Changing a minibinder against an Omp28-related outer membrane protein

Target, from Alistipes putredinis: MPTWNYDFRTVFESVGTGGITATSIRNQIKSAMEEYPAVCGVKAESELDGQTAKIRATVRFQQAGNYKIACVLTENDIQKTNNETLPVFNHVLRAALTNMEGDPIAPAVAEAGERSFDFEVSLNNGWDSQNCEFVIYVFKEEEDAAFIVNNGAVCPVGGKVDYKYESVE

Starting binder, 75 residues: MEKFKNPILLIFSPNKSELKAIKLISENKEDLPIELPPSDDPEEMQKTINEFVKQLKDIVKDLNGSLIVISFLKR

The predicted pose of the binder on its target:
């Protein structure tokens, strides 16, 4: 069974840690995109109904397989203290509407096609809905039963986002 | 058939002194070995995250990808 680990470590040259350059990070990202190319896309439309934030996410699959979907709510532009010299907090997880490792998409995807998923969450009075976003990400099962993120989308509460395609040149 | 833009999903955990960027792959093998300076202060950690995200945004855009970020900041 694959395991999921959310531990991240980042090295910046400007903060006195060694090793990683902008070129090295770029090459690693490029290699990852080539090894596990997106074979699905995500679009979404959200509405805010009173204190209930709702979203319909649609996944367009190009390949058969086993997939999982995750959906969370984040908030940007959070100022934690009265000290205006401190940075604002962005991308802060406020609610997980699924398991962070994704919920199985059932039945398995047998062929190219679309499926829709509905999520909702009651907003806390302390959250600023104008700065809240849904984050949707979709895992695809790869070799050795590892589930690897294949694509995702970020949709403002009350907004919408469309599929994002590469240029065909 | 058109190709979808590739994502990079970046997840931060402020409850640890280490953060690793996880690209499209499982945590088993293909983590980016990115280290943040150690900090117990959530505000300093967030400043470092914001600076890193800004740099990554330009890189991912140049590679015709999509950057997605989630942060597990401690309240």
């Amino acid at each position: 069974m694959p395991t999921w680990n959310y531990d991240f470590r980042t090295v910046f040259e400007s903060v006195g840690t060694g090793g990683i350059t902008a070129t090295s990070i770029r090459n690693q990202i490029k290699s990852a995109m080539e090894e596990y190319p997106a074979v699905c896309g995500v679009k979404a439309e959200s509405e805010l109904d009173g204190q209930t934030a709702k979203i319909r996410a649609t996944v367009r699959f190009q390949q058969a397989g086993n997939y999982k979907i995750a959906c969370v709510l984040t908030e940007n532009d959070i100022q934690k203290t009265n000290n205006e010299t401190l940075p604002v907090f962005n991308h802060v997880l406020r609610a997980a509407l699924t398991n962070m490792e994704g919920d199985p998409i059932a039945p398995a995807v047998a062929e190219a096609g679309e499926r829709s998923f509905d999520f909702e969450v009651s907003l806390n009075n302390g959250w600023d809905s104008q700065n809240c976003e849904f984050v949707i990400y979709v895992f695809k099962e790869e070799e050795d039963a590892a589930f690897i993120v294949n694509n995702g989308a970020v949709c403002p509460v009350g907004g919408k986002v469309d599929y994002k395609y590469e240029s065909v040149e | 058939m058109e190709k979808f833009k590739n994502p990079i999903l970046l997840i931060f955990s402020p409850n640890k002194s280490e953060l690793k960027a996880i690209k499209l792959i499982s945590e088993n093998k293909e983590d980016l070995p990115i280290e943040l300076p150690p900090s117990d202060d959530p505000e300093e950690m967030q400043k470092t995250i914001n600076e890193f995200v800004k740099q990554l945004k330009d890189i991912v855009k140049d590679l015709n990808g999509s950057l997605i970020v989630i942060s597990f900041l401690k309240r």

The site includes a target helix bearing I29 and M33, strands bearing V72, L93 and Y137, the loop around P87, and the tail at K164 to E166. All structures and binding outcomes here come from computation, not measurement. Each step is compared with the working design, the best so far.

Step 1 changes E to D at position 27 and E to I at 35, both in a binder loop. E27 has no lasting contact, while E35 makes a backbone hydrogen bond with target V11. The variant ranks about the same and is not kept. The pose shifts and I35 only grazes target V15, so the V11 bond seems replaceable.

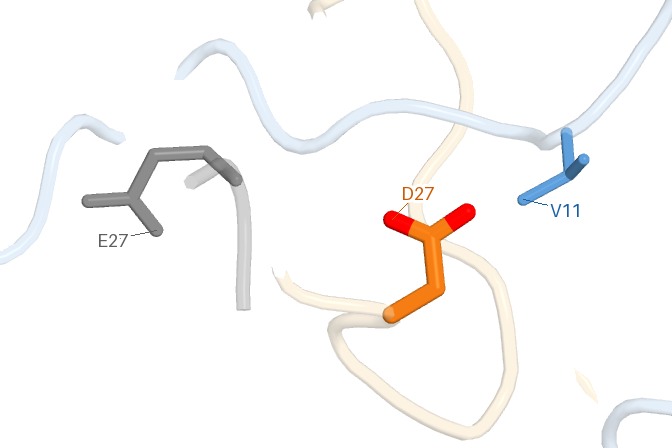
E to D at 27, overlaid near target V11, with old side chains gray, new ones orange and target residues blue. Dashes in these pictures mark polar contacts in a single prediction; the discussion ignores those that don't recur across predictions.

Step 2 changes E to Q at 35, K to W at 47 and L to I at 63. The old residues touch, respectively, target V11, P87, and the helix face of R26, I29, K30 and M33. Predicted affinity is lower. W47 still meets P87, but Q35 loses the backbone bond and I63 loses R26. Isoleucine's early branch may fit that face less well, though no change is isolated.

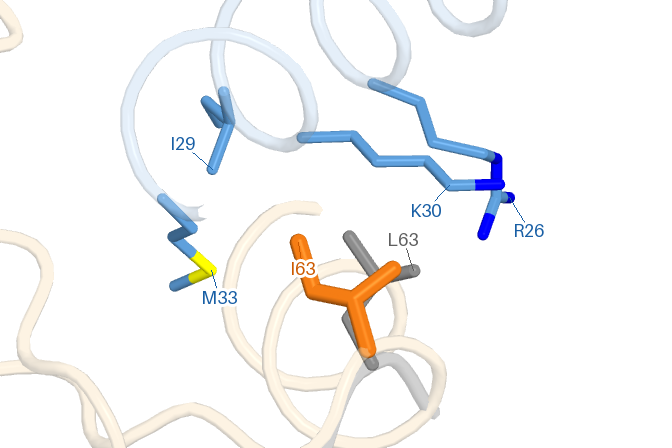
L to I at 63, beside target R26, I29, K30 and M33.

Step 3 changes E to K at 27, reversing a charge that has no regular partner. Predicted binding is essentially unchanged, and the working design stays. K27 forms a salt bridge with target E143, which may be too exposed to add much.

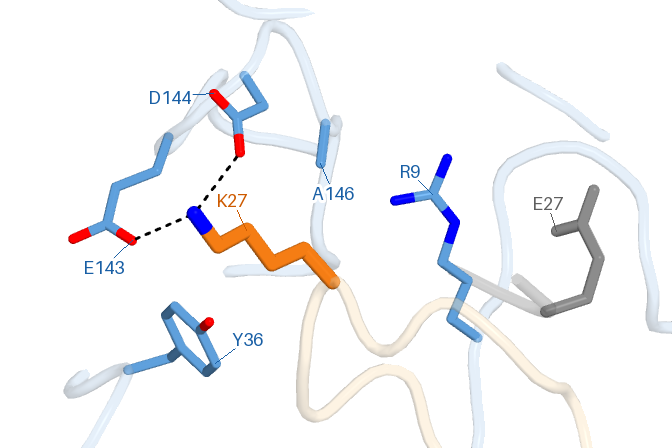
E to K at 27, overlaid near target Y36, E143 and D144.

Step 4 changes L to D at 10, E to K at 51 and F to M at 52. Only F52 has a steady contact, with target F12. The variant ranks far worse, and no reliable complex is predicted. A charge in place of a strand leucine could upset the binder's fold, and losing the aromatic pairing could also hurt.

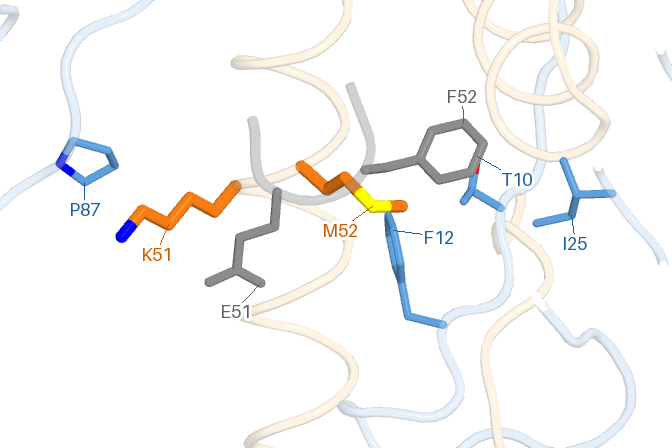
F to M at 52 and E to K at 51, placed on the earlier pose near target F12, I25 and P87.

Step 5 changes K to L at 47, V to A at 69 and R to Y at 75, which touch target P87, H91 and K80 respectively. The result is predicted to bind more weakly. Those contacts survive, and Y75 adds target I78 and F89, so the immediate contacts don't explain the decline.

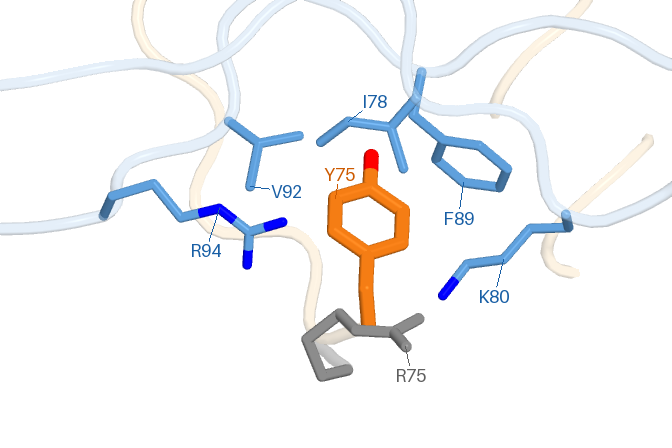
R to Y at 75, beside target I78, K80 and F89.

Step 6 changes N to K at 6 and E to D at 43. N6 touches target M33 and hydrogen-bonds to the A38 backbone, while E43 lies against target L86 and F89. The pair is predicted to boost binding and enters the working design. K6 reaches the backbones of target Y36 and V149, D43 meets target L86 and P87, and binder R75 gains a bond to the P87 backbone. Lysine's reach toward backbone carbonyls is a plausible benefit, but the credit cannot be divided.

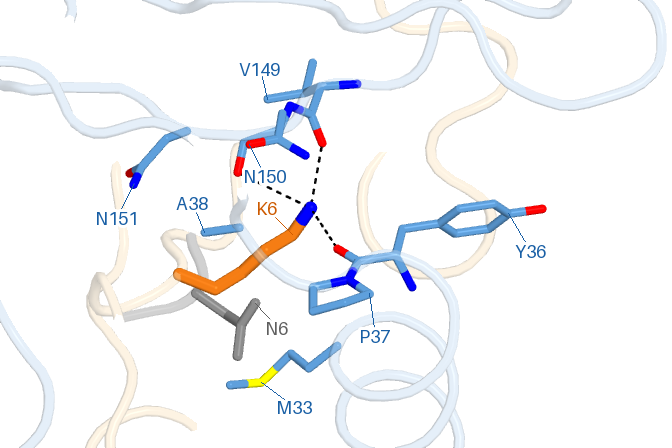
N to K at 6, among target M33, Y36, P37, A38 and V149.

Step 7 changes K to R at 47, E to D at 51 and I to P at 59, all in the binder's helix. K47 touches target P87, I59 touches target R26, and E51 has no steady partner. This ranks worse. R47 gains a bond to the target T85 backbone, but binder R75 loses its bond to P87. Proline may also distort the helix.

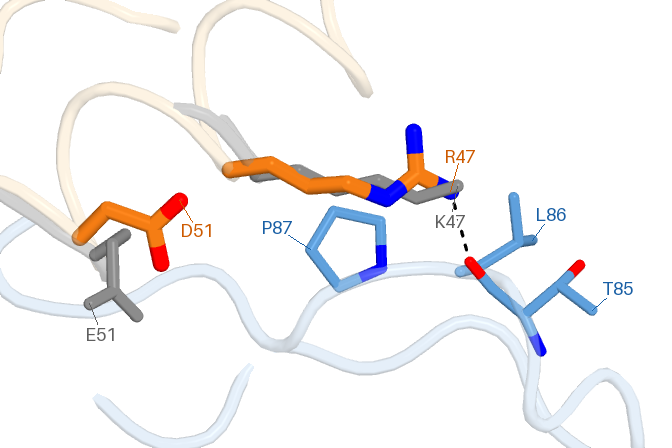
K to R at 47 and E to D at 51, near target T85, L86 and P87.

Step 8 changes I to V at 70, a strand residue nestled among target V72, L93, V135 and Y137. It is predicted to diminish binding. V70 picks up target T74 but loses Y137, and binder R75's backbone bond goes too. One carbon shorter, valine probably underfills this hydrophobic pocket.

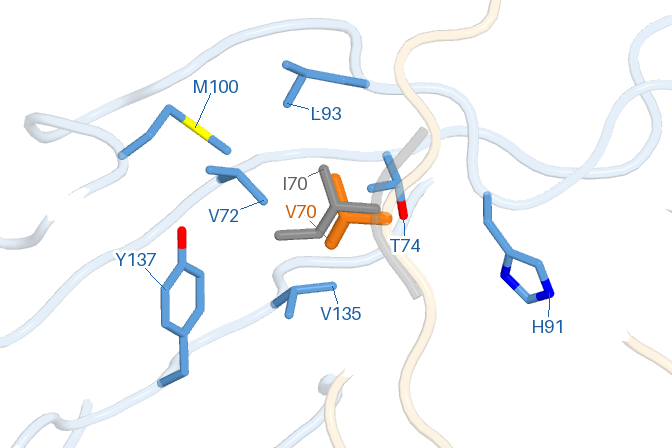
I to V at 70, among target V72, T74, L93, V135 and Y137.

Step 9 combines I to V at 70, in that same pocket, with K to V at 3, whose backbone pairs with target E166. Again predicted affinity is lower. V3 keeps the pairing, which needs no particular side chain, while V70 again misses Y137 and is the likelier cause.

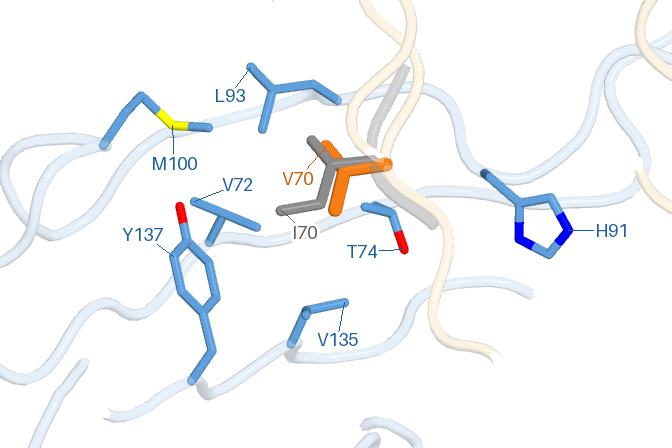
I to V at 70, with target V72, L93, V135 and Y137.

Step 10 changes E to G at 18, a strand residue that just brushes target W4. The variant is predicted to bind more tightly and becomes the working design. G18 makes no lasting contact, but the pose shifts and binder L73 meets target F89. Glycine may let the binder settle differently, although the contacts give no clear explanation.

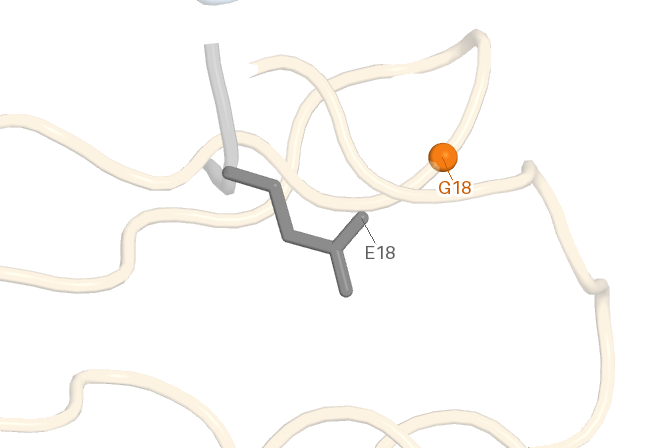
E to G at 18, overlaid, with no target residue close enough to draw.

Step 11 changes K to L at 5, K to T at 6 and I to K at 68. K5 lies along the target's tail, K6 bonds to the target Y36 and V149 backbones, and I68 covers target G152, A153 and V154. The variant ranks far worse, with no trustworthy pose. Threonine likely lacks lysine's reach, and K68 would put charge on a nonpolar patch. Either could be responsible.

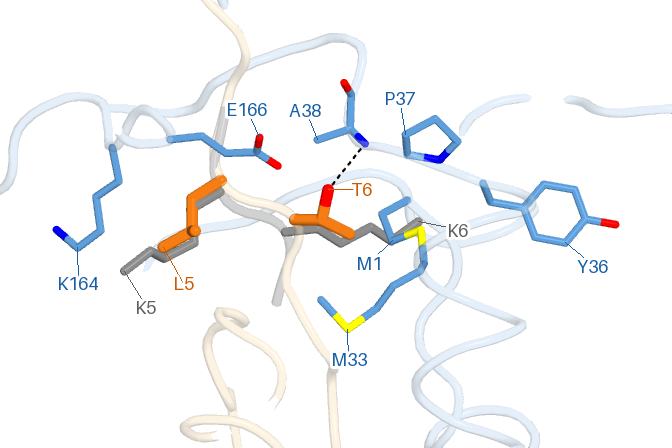
K to L at 5 and K to T at 6, near target Y36, A38, K164 and E166.

Step 12 revisits E to K at 27, where the glutamate now forms a salt bridge with target K68 and touches target F147. The ranking hardly moves, so E27 stays. K27 merely skims target Y36, suggesting that this loop's shifting charge pairs contribute little.

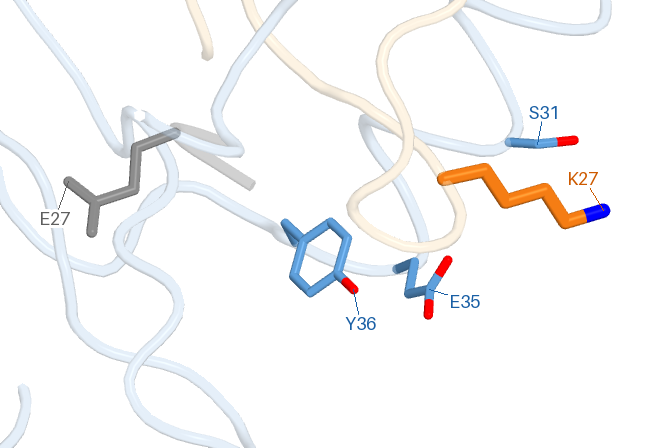
E to K at 27, overlaid near target S31, E35 and Y36.

Step 13 changes L to I at 9 and R to Q at 75. L9 rests on target Y137, while R75 touches target F89 and bonds to the target P87 backbone. Predicted affinity is much lower. Neither replacement holds a steady contact. Isoleucine's different shape and glutamine's shorter reach may each cost an anchor.

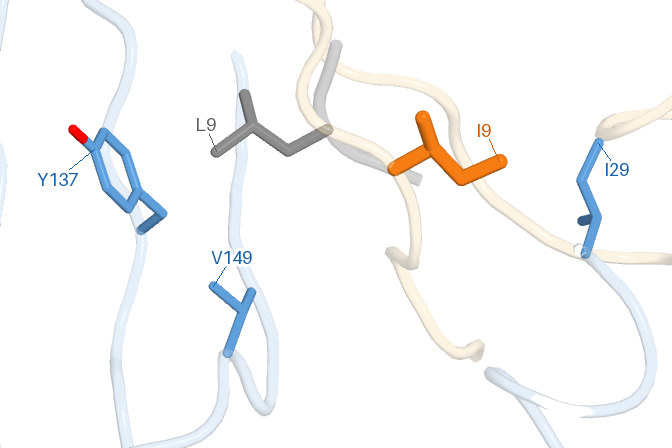
L to I at 9, near target I29, Y137 and V149.

Step 14 changes D to E at 31, a loop residue that grazes target Q28. It ranks about level and is not adopted. E31 finds no regular partner, as one might expect at the interface's edge.

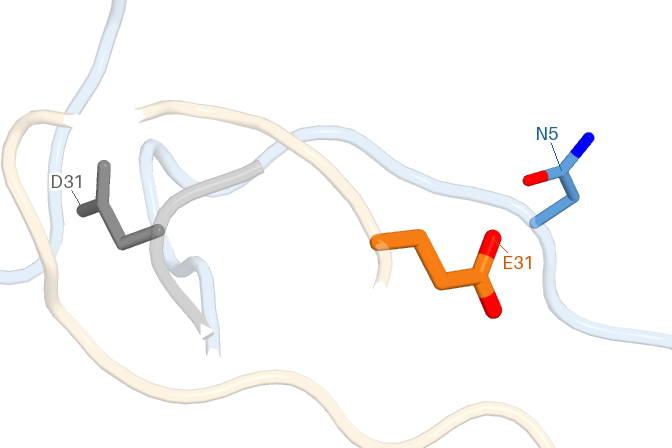
D to E at 31, overlaid near target N5.

Step 15 changes K to I at 5, D to E at 31 and L to I at 56. K5 touches target K164 to E166 and makes backbone bonds with target N151 and K164. D31 grazes target Q28, and L56 only brushes target I25 and I29. This ranks better, and all three are kept. I5 preserves lysine's contacts, E31 skims target T10, and I56 settles against I25 and I29. Since E31 alone made little difference, the gain plausibly comes from snugger packing at 56, the removal of a positive charge near target K164, or both.

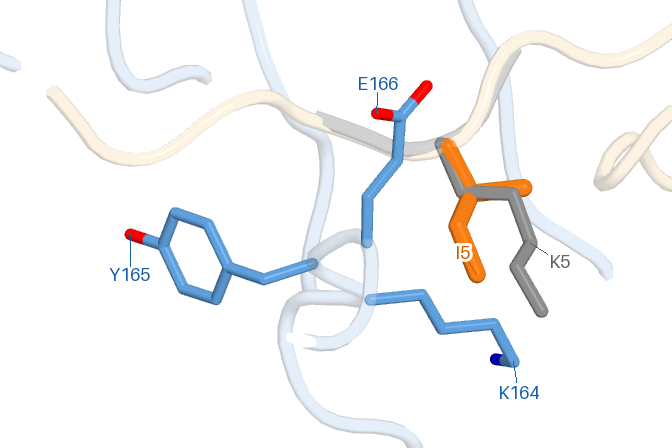
K to I at 5, beside target K164, Y165 and E166.

The best design carries I5, K6, G18, E31, D43 and I56. It ranks far better than the start, with a confidently predicted interface.

Final binder: MEKFIKPILLIFSPNKSGLKAIKLISENKEELPIELPPSDDPDEMQKTINEFVKQIKDIVKDLNGSLIVISFLKR

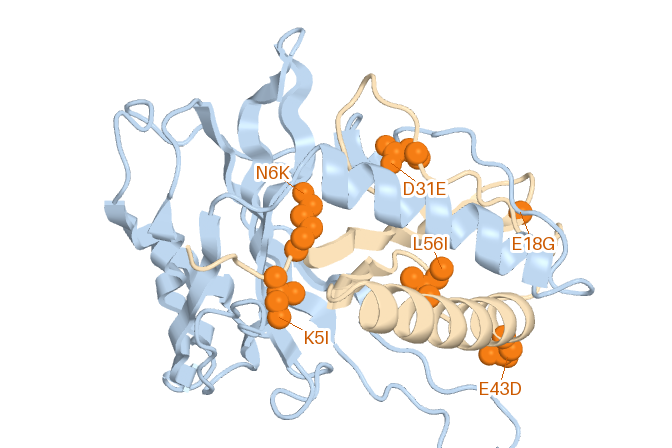
The final complex, with the target pale blue, the binder pale orange and changed side chains as orange spheres.

The predictions favor hydrophobic coverage held by backbone hydrogen bonds. Binder positions 3 and 5 pair with the target's tail and 71 with target H91 and L93, while aromatic F4 lies against target Y163 and Y165. Isoleucine at 70, rather than valine, is the best-isolated preference for hydrophobic bulk. The favored design also places nonpolar L9 on target Y137, F52 on F12, I56 and L63 on the I29 helix, and I68 on G152 to V154, with long, basic K6 and R75 reaching target backbone. Most of that evidence comes from combined changes or contacts alone.

The predictions favor a small residue at 18 and are largely indifferent to the changes tried at 27 and 31. More tentatively, they argue against shortening 6 or 75, placing charge at 10 or 68, and putting proline in the helix.